User: The target is a Mur ligase C-terminal domain-containing protein from a Gammaproteobacteria bacterium.

Target sequence: MKKKKELVQLAFSKSDLIDKSIEALLTFERLQHRYEILGIRNGLTYINDSKSTNISSLLTAVNSTERLYGKRKVVLICGGDSKNQDFSKIKKGALDSLKKILIYGKDKENIINEIGDKADCLLVEDLEDAVNKSRTVSIKGDVVLLSPSCASTDMFLDYKDRGDKFRELSGFS

Starting nanobody, numbered sequentially along the chain: QVQLVESGGGLVQAEGSLRLSCLVSGDVEDVSQMGWYRQAPGKQREFVARILESGVIKYADSVRGRFTISKDNSKKTLYLQMGSLQPEDTAVYYCRLQALYTYWGQGTQVTVSS

Predicted structure:
Amino acid sequence: MKKKKELVQLAFSKSDLIDKSIEALLTFERLQHRYEILGIRNGLTYINDSKSTNISSLLTAVNSTERLYGKRKVVLICGGDSKNQDFSKIKKGALDSLKKILIYGKDKENIINEIGDKADCLLVEDLEDAVNKSRTVSIKGDVVLLSPSCASTDMFLDYKDRGDKFRELSGFS
Amino acid sequence: QVQLVESGGGLVQAEGSLRLSCLVSGDVEDVSQMGWYRQAPGKQREFVARILESGVIKYADSVRGRFTISKDNSKKTLYLQMGSLQPEDTAVYYCRLQALYTYWGQGTQVTVSS
């Protein structure tokens, strides 16, 4: 009977689609803010690594981005509440692939004090100022990487709020 | 155009003193830090001292206690007072300004004879 067969086939397809949609949403949520390549806008690649709250995560993102895009192409945005992390432990040379580091947030003075002799650093007022200045210093083919290495709660609700704001400021909402 | 012009280098005997100056010409906004670097013959350029816009200072271990960095915002000039100079301090000394862009001076030679 065509009608019963079509109803069973439709019900099975909807159930399978719902399960795959749930799996995709869960995977999508886990991938957001964790080295999330947002895309290209006006010749610049934007990468959201807002989940980065420590120096180890920062260095992983820096190394990955150098591997993908090359040396001296990456403008790093970092900062926030460092939770008393010791940025002086970053080895000389570890930041050499970066074009510039834009530092904002509660602990920006401490961060530049500890790494300002190891990289080209600029203090900025906030994330919006960082994104605006990142565009000014960049040329086509460059990468804007948000990898804060700091907690976000000095200026944001959480790391998701910070990453969503970065996405909005970069033009990817 | 922003330019950095160093002066005050020269030949000095060991244990002597020199004062380097770096004049900043042109308009520069949002300066984060200024500093001194040096490059000895056959070596890579190395950090000497820097001062943040806030006034916080950092020195390389090799010059701590002998060198003093300072700035005079009204004269747009960065200084490096170098005391107790040793032959190992012989180098070309460069001024660096970090703002939206990074600027370097052309350098001034310091030669310390024994």

Expert: All structures and binding effects here are a prediction model's presumably reasonable guesses, and none is measured.

User: In what direction, if any, would S54G move binding to the target?

Expert: Downward, by prediction. S54 in the binder's CDR2 hydrogen-bonds to target E109, while glycine has no hydroxyl and keeps no steady contact. The binder's CDR1 contacts shift too, with D30 losing its salt bridge to target K133. The starting design remains the current lead.

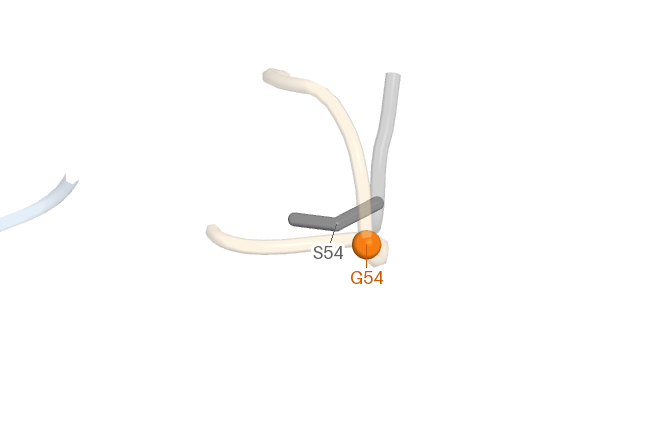
S54G, with the old binder overlaid on the new pose, the old side chain gray and the new residue orange; target residues, blue in close-ups, are too distant to appear. These views use one predicted model apiece and draw its polar contacts as dashes; a bond that most other predictions lack is treated as absent in the text.

User: Give a verdict on S32M+L100P: tighter, looser, or same binding?

Expert: Far looser, the model predicts. In the current lead, CDR1's S32 rests against target L122 and L123 and hydrogen-bonds to the L123 backbone. CDR3's L100 makes a backbone hydrogen bond to target K100 and touches target K133 and V137. The variant cannot be placed reliably. Methionine adds bulk and proline lacks a backbone NH, so either could be responsible.

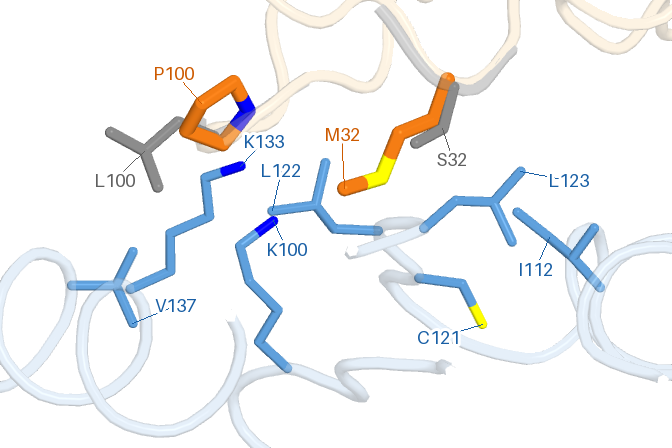
S32M+L100P overlaid on the earlier pose, with target residues including K100, L122, L123, K133 and V137.

User: Assume Q33A+Y101F is introduced. Is binding predicted to drop?

Expert: No, it's predicted to rise sharply, and this becomes the current lead. CDR1's Q33 touches target I112 and G116 and bonds to the G116 backbone, whereas alanine makes no steady contact. CDR3's Y101 only grazes the target, while phenylalanine settles against target V137.

Binder R50 gains contacts with target I112 and G116, although binder K58 loses its salt bridge to target D117. Alanine may make room for R50, and phenylalanine may suit the nonpolar valine, but neither edit can be credited alone.

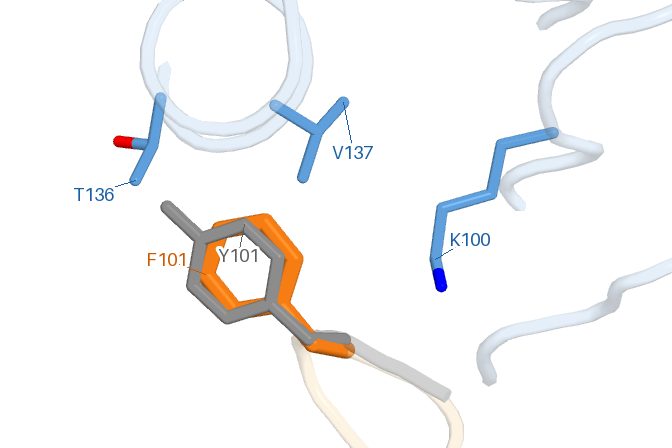
Y101F with target K100, T136 and V137.

User: Which way, if any, would S32R+K58R move binding?

Expert: Steeply downward in the prediction, so neither edit is kept. In the current lead, S32 lies against the target strand at L122 and L123, and CDR2's K58 touches target N113 and bonds to its backbone. The variant has no dependable pose. Arginine may be too large for position 32, but this step cannot separate the edits.

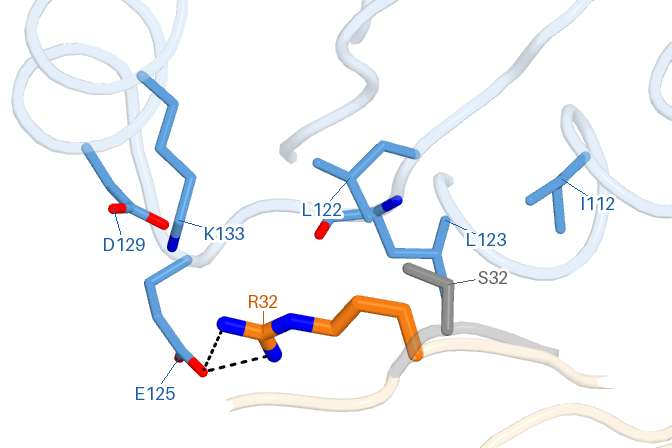
S32R with target I112, L122, L123, E125, D129 and K133.

User: What is the verdict on D30N: tighter, looser, or the same?

Expert: About the same, as modelled, and the current lead keeps D30. The similarly shaped but neutral asparagine still lies against target K133 without forming the salt bridge, which suggests the charge itself adds little.

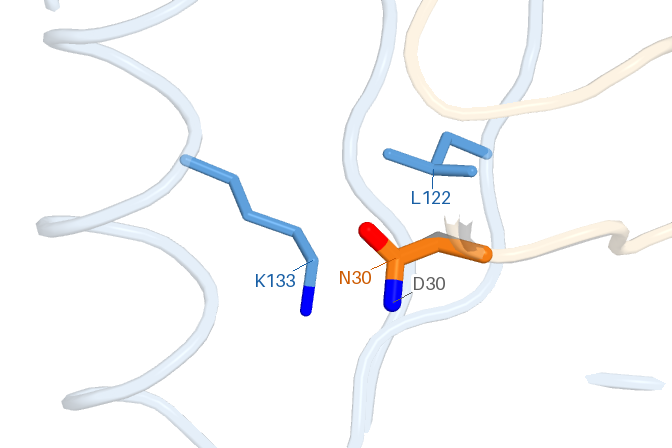
D30N with target L122 and K133.

User: Suppose V56D is made. Is binding expected to drop?

Expert: No, it's expected to stay about level, so the edit is not carried forward. CDR2's V56 skims target E109 and N113, and aspartate adds a hydrogen bond to N113. The cost of drawing a charged group out of water may cancel that gain.

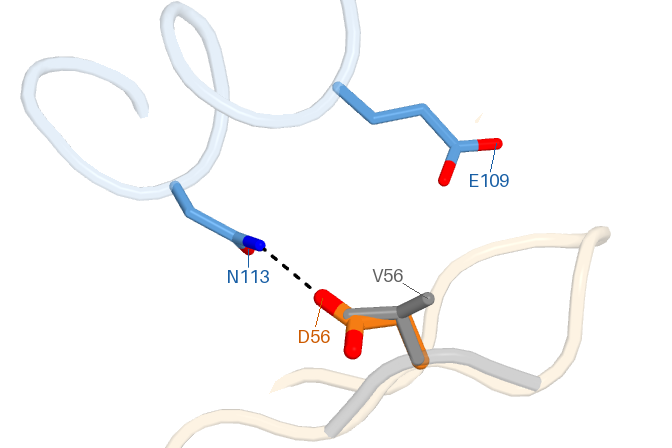
V56D with target E109 and N113.

User: In what direction, if any, would S54N shift binding?

Expert: Downward, the model predicts, so S54 stays. Asparagine only brushes target E109, losing serine's hydrogen bond. Its longer side chain probably puts the donor in an unsuitable place. Binder K58 regains its salt bridge to target D117, but that does not appear to compensate.

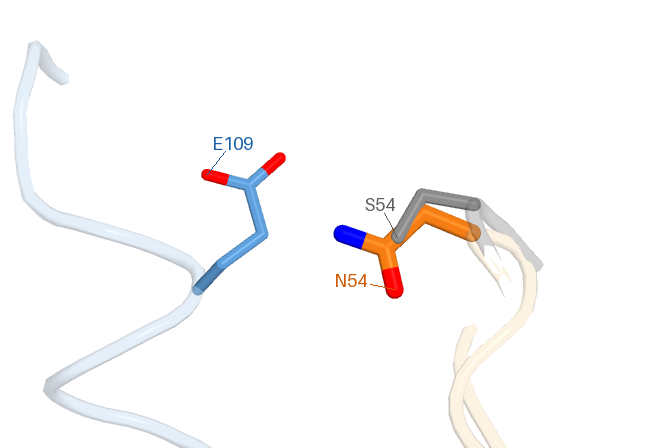
S54N with target E109.

User: Tighter, looser, or the same for F101I?

Expert: Tighter, by prediction, and I101 joins A33 in the current lead. Phenylalanine's packing against target V137 disappears, isoleucine scarcely reaches target K100, and binder R50 loses its bond to the target's I112 backbone. These contacts don't explain the gain, though they suggest an aromatic ring is unnecessary here.

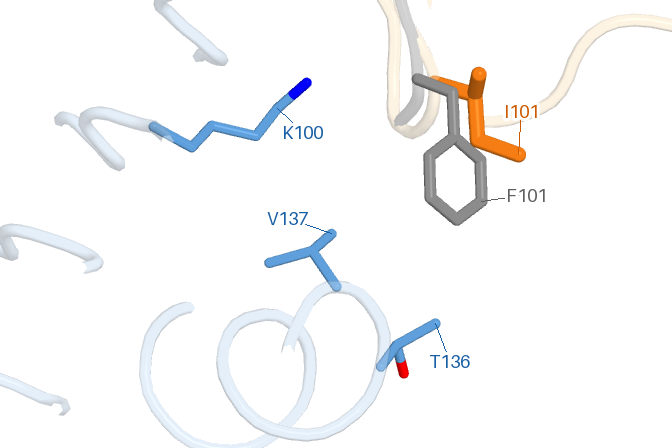
F101I with target K100, T136 and V137.

User: With D30L introduced, is binding predicted to drop?

Expert: Yes, it's predicted to drop, and the edit is set aside. Leucine still touches target K133, but the salt bridge goes, as does binder L100's contact with that lysine. Since neutral asparagine is tolerated, the likelier problem is leucine's nonpolar character or shape.

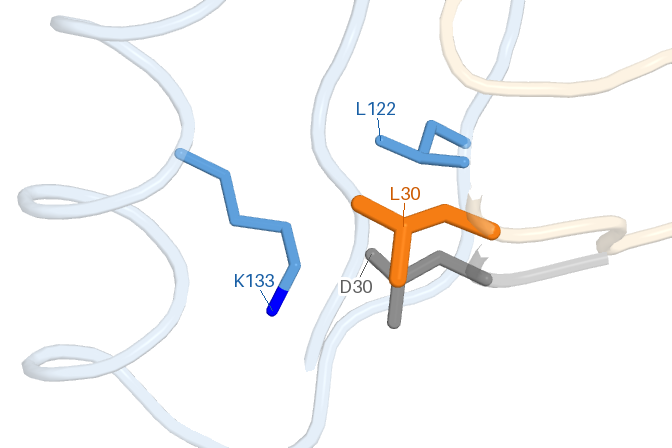
D30L with target L122 and K133.

User: Where, if anywhere, would L52N take binding?

Expert: A long way down, as computed, so L52 stays. This CDR2 leucine nestles against target E109 and I112 on a helix, and asparagine hardly meets either. New polar contacts form elsewhere while others disappear, including one between framework Q44 and target K92. A polar amide is probably a poor substitute for leucine's hydrophobic cover over I112.

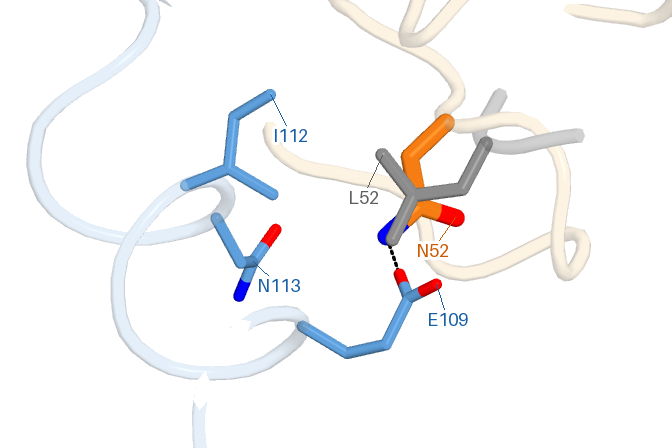
L52N with target E109, I112 and N113.

User: Give a verdict on S54N now that the current lead carries I101: tighter, looser, or the same?

Expert: Looser in this prediction too, and it is not kept. The hydrogen bond to target E109 again gives way to a glancing contact, and the salt bridge from binder K58 to target D117 again returns. The same result in two backgrounds strengthens the case for serine.

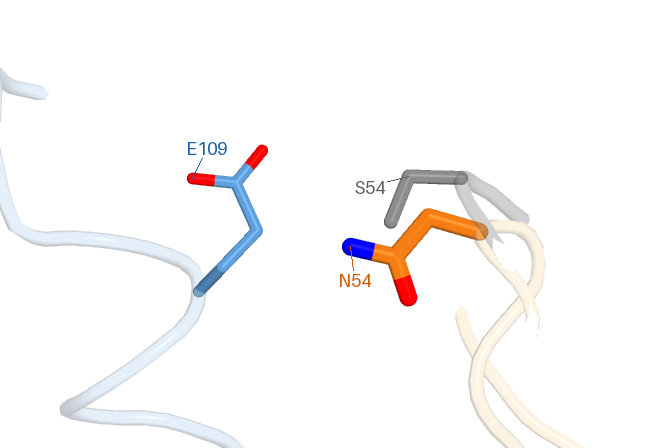
S54N beside target E109.

User: Assume S32F is introduced. Is binding predicted to fall?

Expert: Yes, it's predicted to fall steeply, so S32 stays. Phenylalanine spreads across target I112, C121, L122 and L123, but serine's bond to the L123 backbone is lost. Binder D30 also parts from target K133, and binder R50 loses a bond to target N113. Despite some new contacts elsewhere, the ring seems to push neighboring residues out of position.

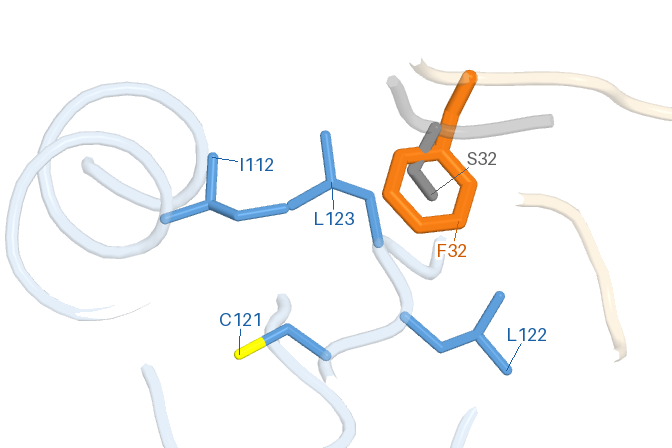
S32F with target I112, C121, L122 and L123.

User: In what direction, if any, would A99N move binding?

Expert: Sharply downward, by prediction, leaving the current lead unchanged. This CDR3 position keeps its backbone hydrogen bond to target K100, while neighboring binder L100 trades contact with target T136 for target L122. The larger side chain may nudge the loop, but the contacts don't account for so large a loss.

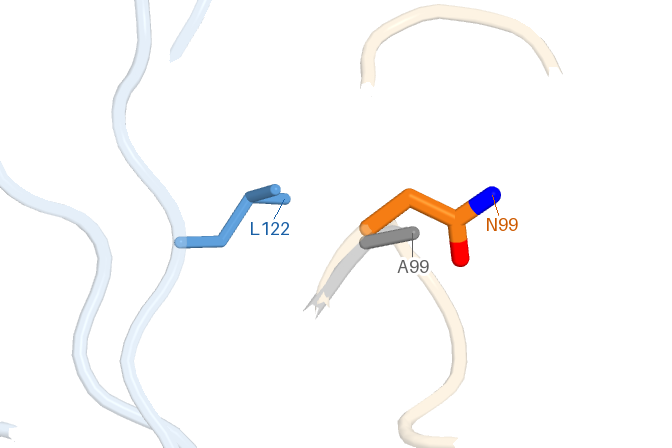
A99N with target L122.

User: Is binding tighter, looser, or the same with T102Y?

Expert: Far looser, as modelled, and the edit is dropped. CDR3's T102 hydrogen-bonds to target D120, whereas the tyrosine variant finds no convincing placement. Both side chains carry a hydroxyl, but tyrosine holds it at the end of a large ring that may not fit.

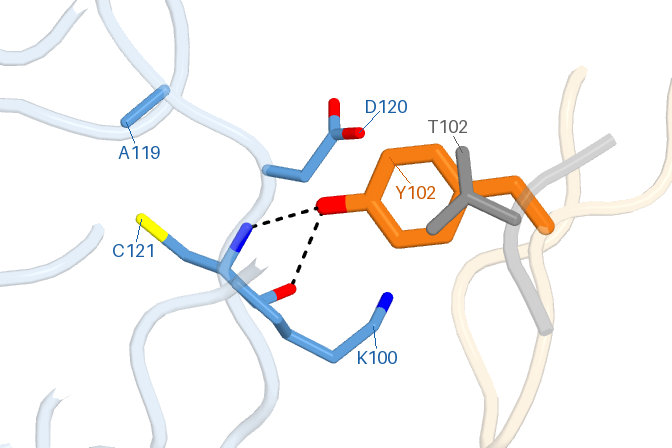
T102Y with target K100, A119, D120 and C121.

User: Suppose S32K+I101M is made. Is binding expected to drop?

Expert: Yes, a large drop is expected, so neither edit is kept. In the current lead, S32 bonds to the target's L123 backbone, while I101 only grazes target K100. The variant's pose is too uncertain to read contacts from. Earlier steps cast suspicion on position 32, but this pair does not isolate it.

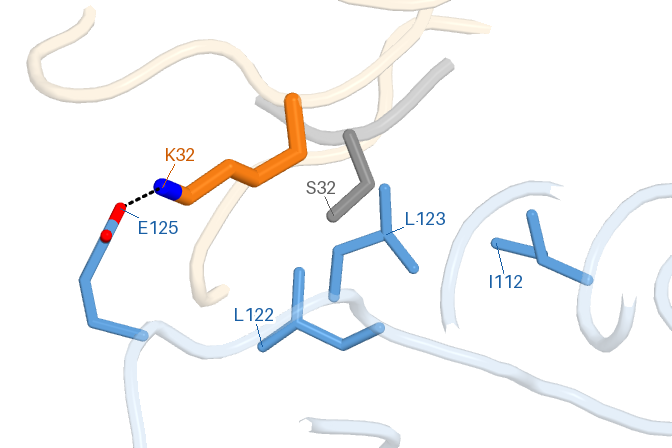
S32K with target I112, L122, L123 and E125.

User: Which way, if any, would S32K alone move binding?

Expert: Far downward, the model predicts, and the current lead stands. Again no reliable pose emerges, so lysine is enough to cause the loss without I101M. As with phenylalanine, and plausibly methionine and arginine, the side chain seems too large for serine's place against target L122 and L123.

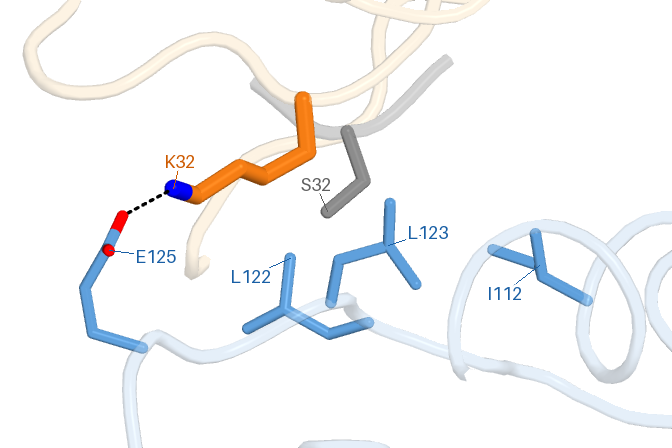
S32K beside target I112, L122, L123 and E125.

User: Give a verdict on T102S: tighter, looser, or same binding?

Expert: Tighter, by prediction, making this the current lead. Serine keeps the hydrogen bond to target D120 and adds one to target K100. Binder R96 trades its bond to the target's G116 backbone for a salt bridge with D120, while binder Y37 and Q98 now bond to that backbone. Removing threonine's methyl group may let this polar network settle more comfortably.

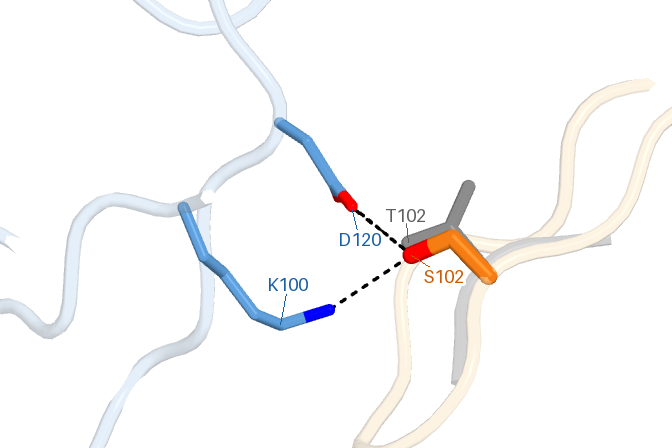
T102S with target K100 and D120.

User: Which design comes out best overall?

Expert: The one carrying Q33A+Y101I+T102S, with position 101 reached by way of phenylalanine. It is predicted to bind far better than the starting design, and its interface is modelled with confidence.

Final sequence: QVQLVESGGGLVQAEGSLRLSCLVSGDVEDVSAMGWYRQAPGKQREFVARILESGVIKYADSVRGRFTISKDNSKKTLYLQMGSLQPEDTAVYYCRLQALISYWGQGTQVTVSS

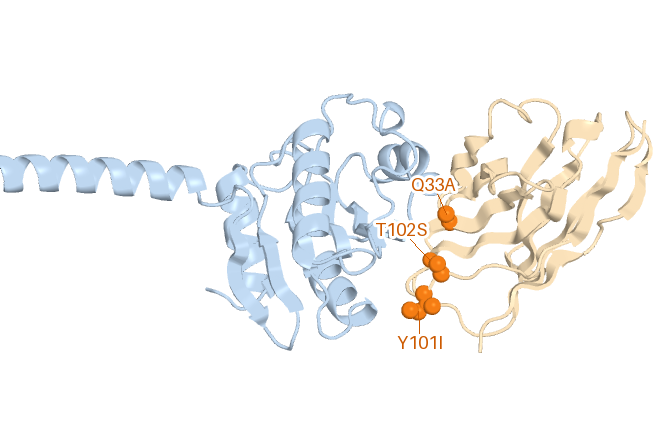
The whole final complex, with the target pale blue, the binder pale orange and the side chains changed by Q33A+Y101I+T102S as orange spheres.

User: What does this target want from a binder?

Expert: The predictions favor small hydroxyl side chains at three binder positions: S32 against the backbone of target L123, S54 beside target E109, and S102 between target K100 and D120. They also favor hydrophobic L52 over target I112, a small A99, and a polar residue at position 30, either aspartate or asparagine, facing target K133. Isoleucine is preferred to phenylalanine at binder position 101 for unclear reasons, and A33 is supported only as part of a pair.

The modelled interface also rests on binder L100 against target K133, T136 and V137, and on binder Y37, F47, R50, K58, R96 and Q98 along the target stretch from I112 to D120, although no single edit tests those positions.

The predictions disfavor bulk at binder positions 32 and 102, asparagine at 52, 54 or 99, glycine at 54, and leucine at 30. An extra contact alone does not assure better predicted binding, and a close fit with short side chains often appears to matter more.